# Changing a minibinder against a carbohydrate binding domain-containing protein

The target is a carbohydrate binding domain-containing protein from Lactobacillales.

Target sequence: MNKKKIIWGAALAMVMSASIYMGVEQANAQDNIEDLSVLKTQNNLTENVNLIKNGDFSKGFENWSIGGKDASLKTNEHGNYVSLVGSGYVTVDQTINIDPNSVYEVSYSGYGSSTAVYGNGSLQLNKWTSEGGAANTERVFVQRNDKWQKYSTIVNSGDIRFSRIGLQFNANRFQMLKFTDVTVKKIEMSK

Starting binder sequence: SDAEDFLKEIAKTIKELLKLIKILGERDDDEDDDDKEEIEDLRKNGKIILKKFIDAVKSGKKDEAEELFILLKYVVEQLKKRV

This is the structural model for those sequences.
Amino acid sequence: MNKKKIIWGAALAMVMSASIYMGVEQANAQDNIEDLSVLKTQNNLTENVNLIKNGDFSKGFENWSIGGKDASLKTNEHGNYVSLVGSGYVTVDQTINIDPNSVYEVSYSGYGSSTAVYGNGSLQLNKWTSEGGAANTERVFVQRNDKWQKYSTIVNSGDIRFSRIGLQFNANRFQMLKFTDVTVKKIEMSK
Amino acid sequence: SDAEDFLKEIAKTIKELLKLIKILGERDDDEDDDDKEEIEDLRKNGKIILKKFIDAVKSGKKDEAEELFILLKYVVEQLKKRV
Repeated sequence: MNKKKIIWGAALAMVMSASIYMGVEQANAQDNIEDLSVLKTQNNLTENVNLIKNGDFSKGFENWSIGGKDASLKTNEHGNYVSLVGSGYVTVDQTINIDPNSVYEVSYSGYGSSTAVYGNGSLQLNKWTSEGGAANTERVFVQRNDKWQKYSTIVNSGDIRFSRIGLQFNANRFQMLKFTDVTVKKIEMSK
Repeated sequence: SDAEDFLKEIAKTIKELLKLIKILGERDDDEDDDDKEEIEDLRKNGKIILKKFIDAVKSGKKDEAEELFILLKYVVEQLKKRV
């Protein structure tokens, strides 16, 4: 019997005492440890190169900027992922260069918890000019269904106006978000 | 030792949360509508998060319970500022 199972067994006893105090009906409980299910890591689908560095977080937070508190790396049977817990505003972001007159697919594997109090966080996309001017903001939300899914959107750089895309995963107060396998791939037009 | 420290932290956090929820719920605070709204938001969410934490522990959902505990500690910290 490992230490984690013993610890959570004792935590269960304490929690059941608090449940009785709050008038919550006591149920028979077992120390069940369930692994989180992670969608299969998506490799390069075609010849297109992923512009995101360390998108599977196999190198920790390398290439990513963290703002706020309670962004953490977790591991399950399918790989590494980031967990954001909104104990205040928290962000994990990467900005990449893009070509003009080009179309990109932005995607990530995300998990939306039905237990999140104020819903789940999201991916926020910011587009920047070469001069650093403000850009349009777009959000890609997750479903609150307790499962990993692929989420994606299309970004158009336009003429020569936008030269960078900032990908910011964020959670506001009491929100949660889990994500991994972040990709940005240029969509090639056959003609 | 690690188990003892973790259990102490849980017990302390739950005890403090329940005490703060009670104290700040019984206070007749009519001076600052924004502060009053924040206290009620924290009390409401503290109760919700505690129930979700209890459910996660009962179901053996360790990672979820740990994440909810982070939120419990945050609510306690915010409520303490209002005492």

All structures and outcomes here reflect how a prediction model sees the interface, and none comes from a laboratory measurement.

Trial 1. E38G and E64R, made in the starting design as the first parent, are predicted to weaken binding. In helix 2, Gly38 gives up a salt bridge to target Arg173, which pairs with binder Glu37 instead, while binder Asp41 loses its links to target Tyr118 and Arg173. In helix 3, Arg64 trades a hydrogen bond to target Thr115 for a salt bridge to Asp146. The new charge pairs apparently do not cover the losses, and the parent stays.

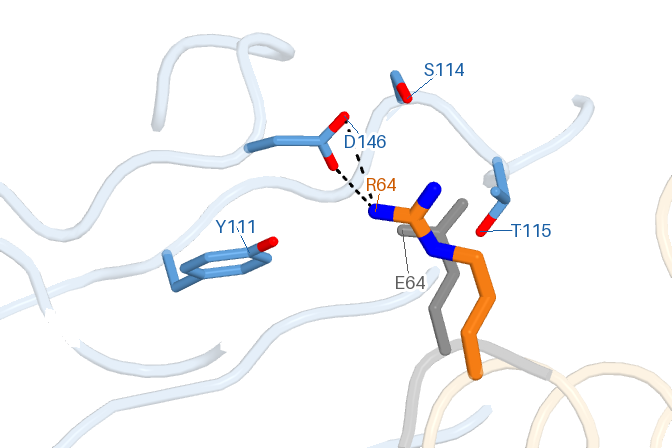
E64R near target Tyr111, Ser114, Thr115 and Asp146, with the old side chain in gray, the new one in orange and target residues in blue. In every panel, a dashed line is a polar contact in that particular model; the text follows the consensus of the predictions, so the two can differ.

Trial 2. With A11V and Y74N, the design is predicted to bind far worse. In the parent, Ala11 in helix 1 only grazes target Met14, while Tyr74 in helix 3 lies against target Ser87, Arg173 and Phe174. Losing that broad aromatic surface is a plausible cause, but the variant cannot be placed reliably on the target, so its contacts are unknown. Both changes are dropped.

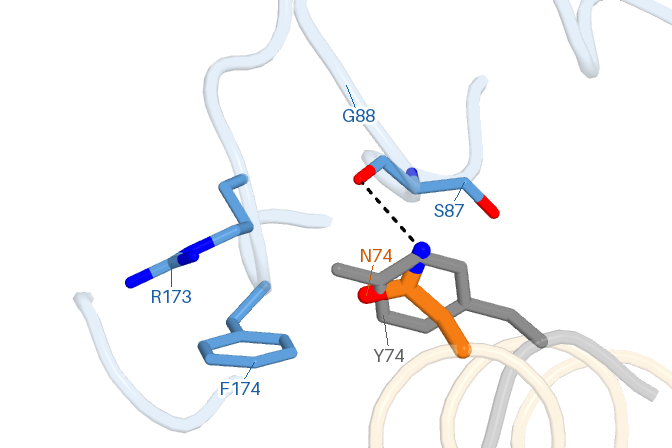
Y74N beside target Ser87, Gly88, Arg173 and Phe174.

Trial 3. D41F and V75A are expected to enhance affinity. In helix 2, Asp41 has a hydrogen bond to target Tyr118 and a salt bridge to Arg173, whereas Phe41 rests against Arg173 and Phe174. A ring can suit both arginine's flat end and another ring. In helix 3, the smaller Ala75 still touches target Phe174, and the binder shifts so that its Leu42 reaches that residue too. Better packing around it may explain the gain, though neither change is tested alone. This design becomes the parent.

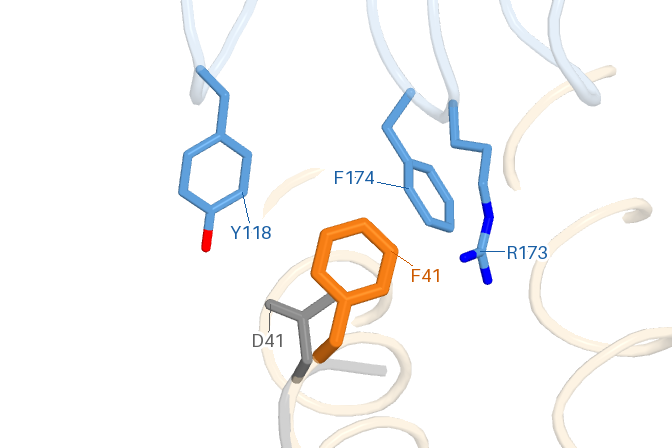
D41F beside target Tyr118, Arg173 and Phe174.

Trial 4. For K52R and E67A, the predicted effect is negative. Glu67 in helix 3 forms salt bridges to target Lys74 and Lys178 and a hydrogen bond to Ser83, none of which alanine can make. In helix 2, Arg52 loses lysine's hydrogen bond to the backbone of target Ser114 and approaches the similarly charged Arg144. Either change could hurt, and neither is kept.

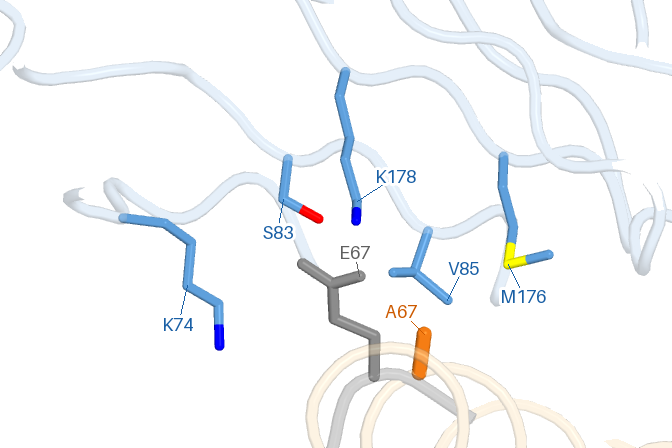
E67A with target Lys74, Ser83, Val85, Met176 and Lys178.

Trial 5. I54R and S59A, both in helix 2, leave predicted binding about the same. Arg54 loses isoleucine's contact with target Val15, and position 59 has no lasting contact in either form. The lost contact may matter little, or may be offset as the binder shifts and its Ile49 and Glu64 meet target Val117 and Thr115. The parent is retained.

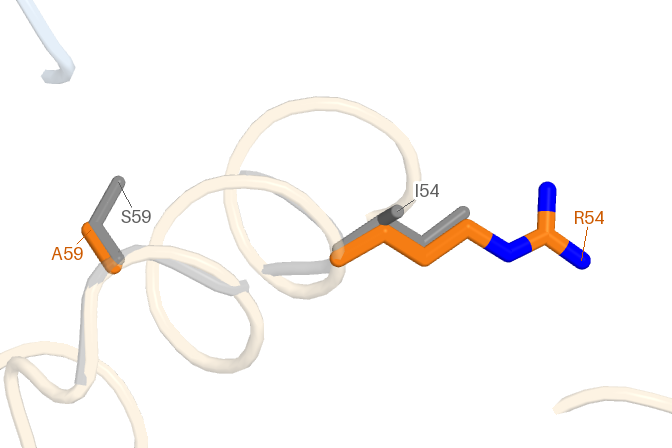
I54R and S59A, with the old binder laid onto the new pose.

Trial 6. E67Y and I70H, both in helix 3, are predicted to weaken binding greatly. Tyr67 lies against target Val85, Ala116, Gln175 and Met176 and hydrogen bonds to the target backbone, but forfeits glutamate's salt bridges. His70 only brushes target Val85, where isoleucine sits closely. Added surface contact seems a poor substitute for matching charge here, and the pair is discarded.

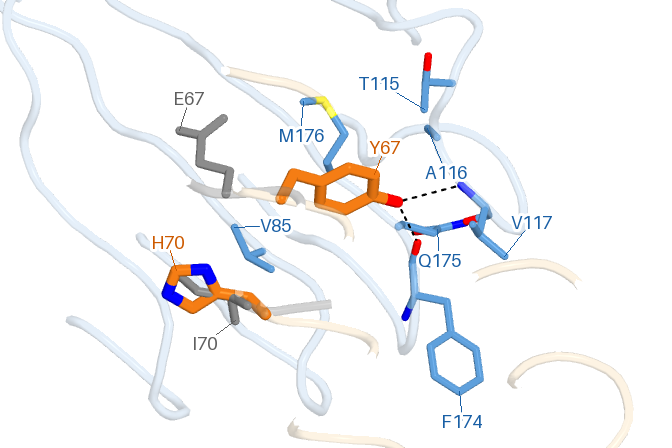
E67Y and I70H among target residues including Val85, Val117, Phe174 and Met176.

Trial 7. I54N and E67H are expected to reduce affinity sharply. Asn54 loses touch with target Val15. His67 keeps the hydrogen bond to target Ser83 and the contact with Val85, but this mostly neutral side chain makes no salt bridges. Since position 54 tolerates arginine in trial 5, the missing charge at 67 is the likelier cause. The parent stands.

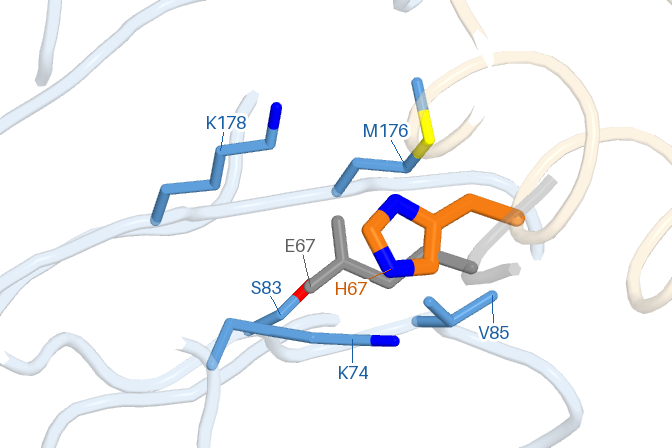
E67H with target Lys74, Ser83, Val85, Met176 and Lys178.

Trial 8. With K44A and L68Y, the design is predicted to bind better. Position 44 in helix 2 only skims the target before and after. In helix 3, Leu68 hardly reaches target Thr115 and Met176, while the larger Tyr68 settles against both. As the binder shifts, its Phe41 meets target Val117, and its Asn45 touches target Ala116 and hydrogen bonds to the Thr115 backbone. The ring may fill spare room and help seat helix 2, although Ala44 could also contribute. Both changes pass into the new parent.

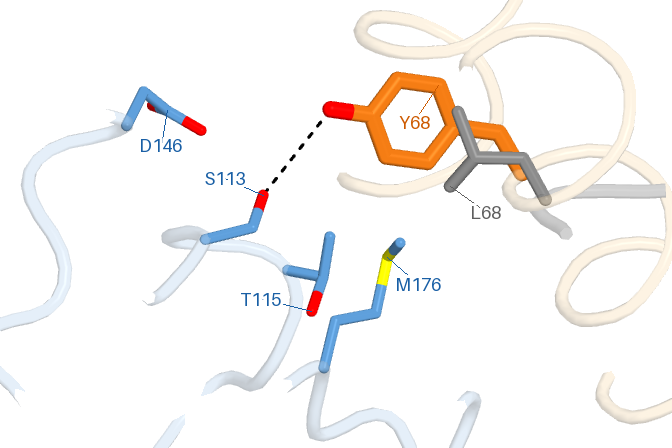
L68Y near target Ser113, Thr115, Asp146 and Met176.

Trial 9. L18K and K52R are predicted to weaken binding. Position 18 in helix 1 has no stable target contact with either side chain. Binder Lys52 now has a hydrogen bond to target Ser114 and a salt bridge to Asp146, which arginine exchanges for a bond to the Thr115 backbone. Binder Asn45 also loses its bonds to the target backbone. Arginine's bulkier tip may fit poorly despite carrying the same charge, and the changes are set aside.

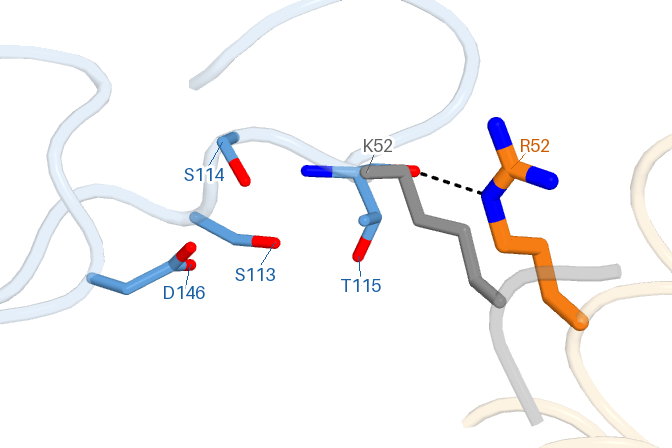
K52R beside target Ser113, Ser114, Thr115 and Asp146.

Trial 10. The predicted effect of E37K and I49V, both in helix 2, is negative. Position 37 does not engage the target. Binder Ile49 rests on target Thr115, whereas the shorter valine only grazes Phe174, and nearby binder residues Asn45 and Ile48 lose contacts too. Removing even a methyl group may loosen this stretch. The parent is unchanged.

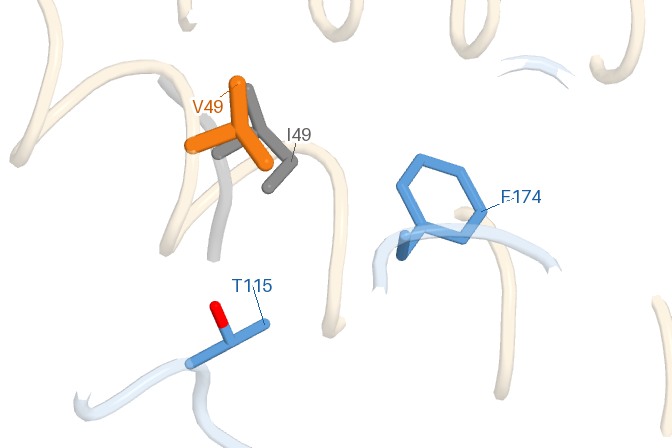
I49V with target Thr115 and Phe174.

Trial 11. E40R and K52R are expected to reduce affinity. Position 40 in helix 2 makes no lasting contact either way. Arg52 again gives up target Ser114 and Asp146 and bonds to the Thr115 backbone, while binder Asn45 loses its own bond there. The repeated pattern points toward position 52, and neither change is carried forward.

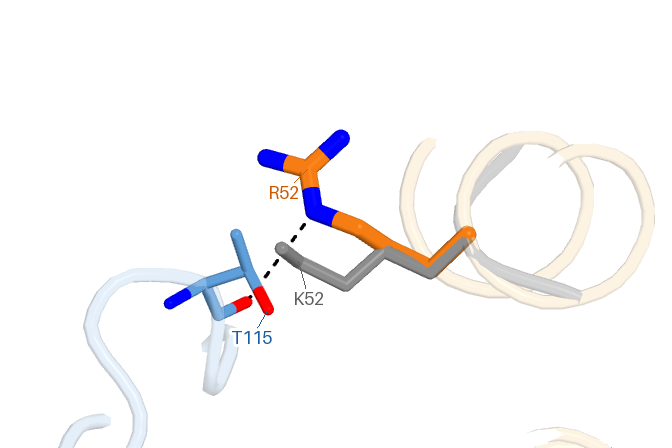
K52R near target Thr115, with the old binder laid onto the new pose.

Trial 12. E37K and E40R together have a roughly neutral predicted effect. Neither position holds onto the target before or after, although binder Ile14 picks up a contact with target Ala18. The parent stays, but the comparison is a useful control: it suggests that I49V and K52R account for the losses in trials 10 and 11.

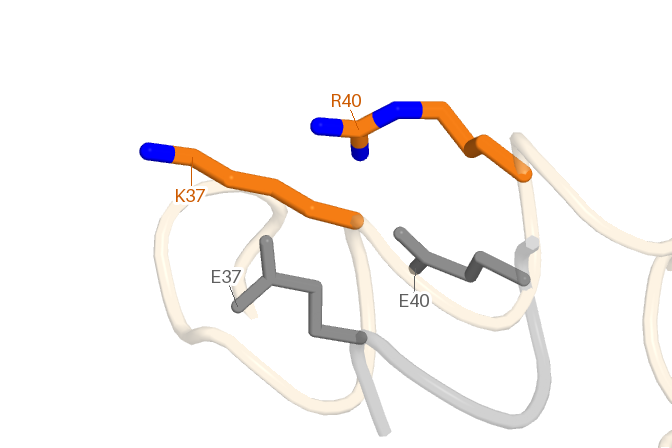
E37K and E40R on the binder.

Trial 13. With K22N and L42Y, the design is predicted to bind much worse. Position 22 in helix 1 has no persistent target contact. Tyr42 keeps leucine's contact with target Phe174 and adds a hydrogen bond to Arg173, yet binder Phe41 leaves target Val117 and binder Asn45 loses its bonds to the target backbone. The bigger side chain may unsettle its helix 2 neighbours. Both changes are rejected.

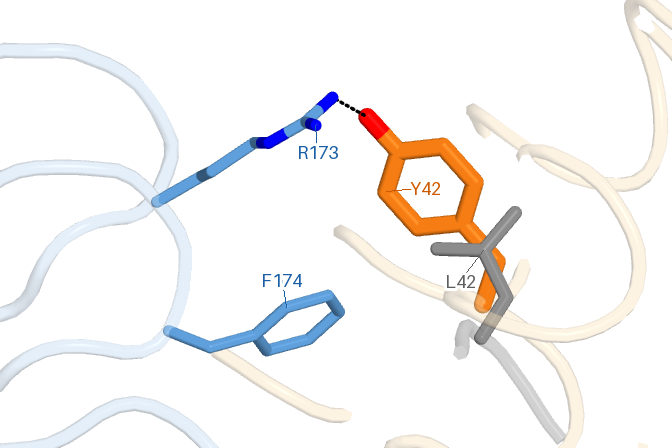
L42Y beside target Arg173 and Phe174.

Trial 14. E26D and E40R leave expected affinity essentially unchanged. Neither position 26 in helix 1 nor position 40 engages the target with its old or new side chain, which probably explains the indifference. The parent remains.

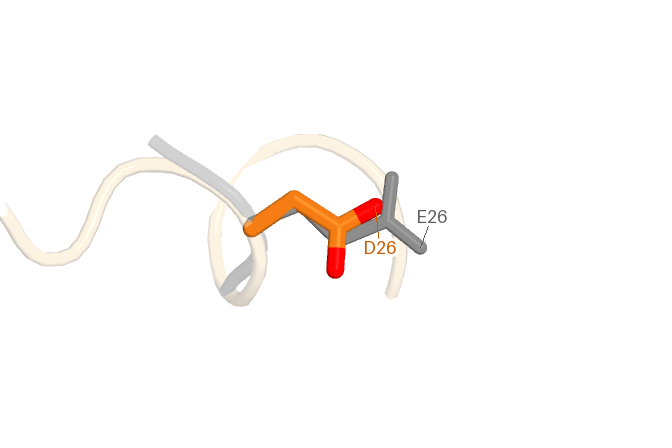
E26D, with the old binder laid onto the new pose.

Trial 15. Y68F and A75E are predicted to weaken binding greatly. Phe68 still touches target Thr115 and Met176, and Glu75 still touches target Phe174, so their own contacts explain little. The binder shifts, however, pulling its Phe41 from target Val117 and Arg173 and breaking the bond from its Asn45 to target Thr115. A charge against a nonpolar ring, the missing tyrosine hydroxyl, or both may be responsible. Neither change is kept.

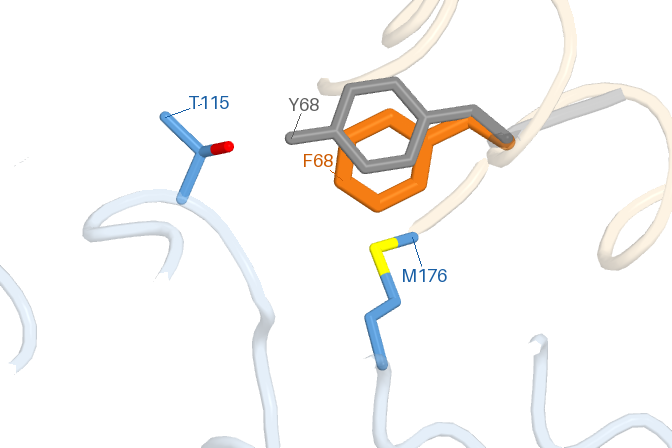
Y68F near target Thr115 and Met176, with the old binder laid onto the new pose.

Trial 16. E40R and S59A make little difference to predicted binding. Both helix 2 positions lack stable target contacts before and after, in keeping with their earlier tolerance of these side chains. The parent is retained.

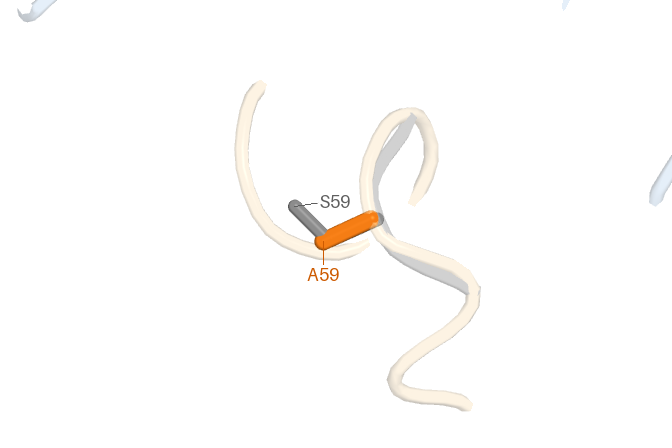
S59A, with the old binder laid onto the new pose.

Trial 17. L7F and L42F are expected to reduce affinity. Position 7 in helix 1 has no lasting contact in either design. Phe42 touches target Arg173 as well as Phe174, but binder Phe41 and Asn45 again lose contacts along target Thr115 to Val117. As in trial 13, a ring at 42 seems to cost its neighbours more than it adds, and the changes are dropped.

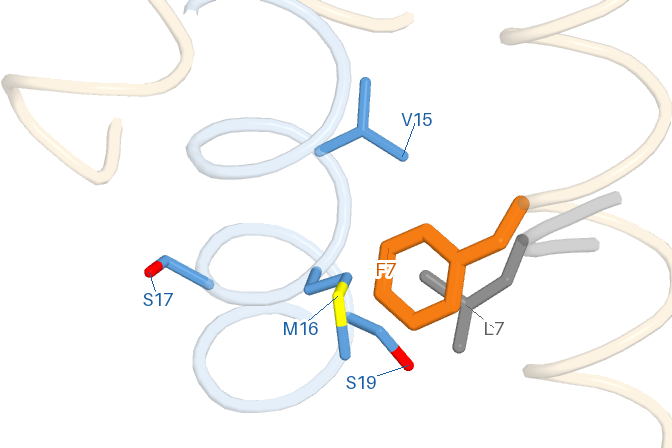
L7F with target Val15, Met16, Ser17 and Ser19.

The best design overall comes from trial 8 and carries D41F, K44A, L68Y and V75A. It is predicted to bind better than the starting design, and its interface is modelled with confidence.

Final binder sequence: SDAEDFLKEIAKTIKELLKLIKILGERDDDEDDDDKEEIEFLRANGKIILKKFIDAVKSGKKDEAEEYFILLKYAVEQLKKRV

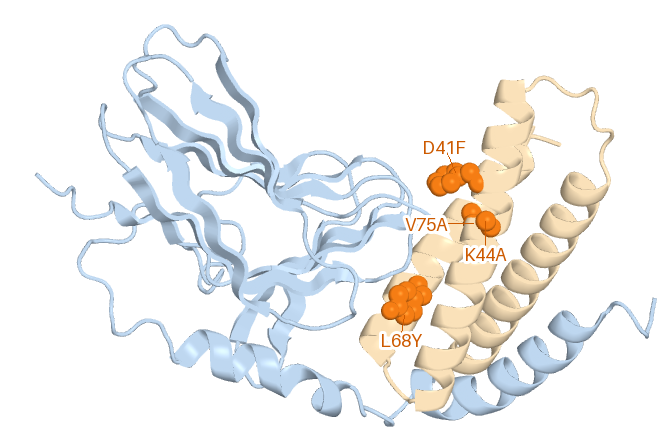
The whole final complex, with the target in pale blue, the binder in pale orange and the side chains that differ from the start as orange spheres.

The predictions favor a binder that meets this target with helices 2 and 3 and surrounds target Phe174 with mostly nonpolar side chains: aromatic rings at 41 and 74, leucines at 42 and 71, and a small alanine at 75. Beside them, binder Glu38, Tyr74 and Gln78 offer polar partners to target Arg173. Along target Thr115 to Val117, binder Ile48, Ile49 and Tyr68 supply packing, while binder Asn45 hydrogen bonds to the target backbone. Matching charges complete the fit, with binder Lys52 facing target Asp146 and binder Glu67 facing target Lys178.

The changes to avoid, each inferred from paired changes, are removing the negative charge at 67, putting arginine at 52, enlarging 42 to a ring, shortening 49, losing the ring at 74, and combining Phe68 with Glu75. Changes at 26, 37, 40 and 59 offer little. The predictions favor new contacts that leave the neighbouring packing, backbone bonds and key charge pairs well supported.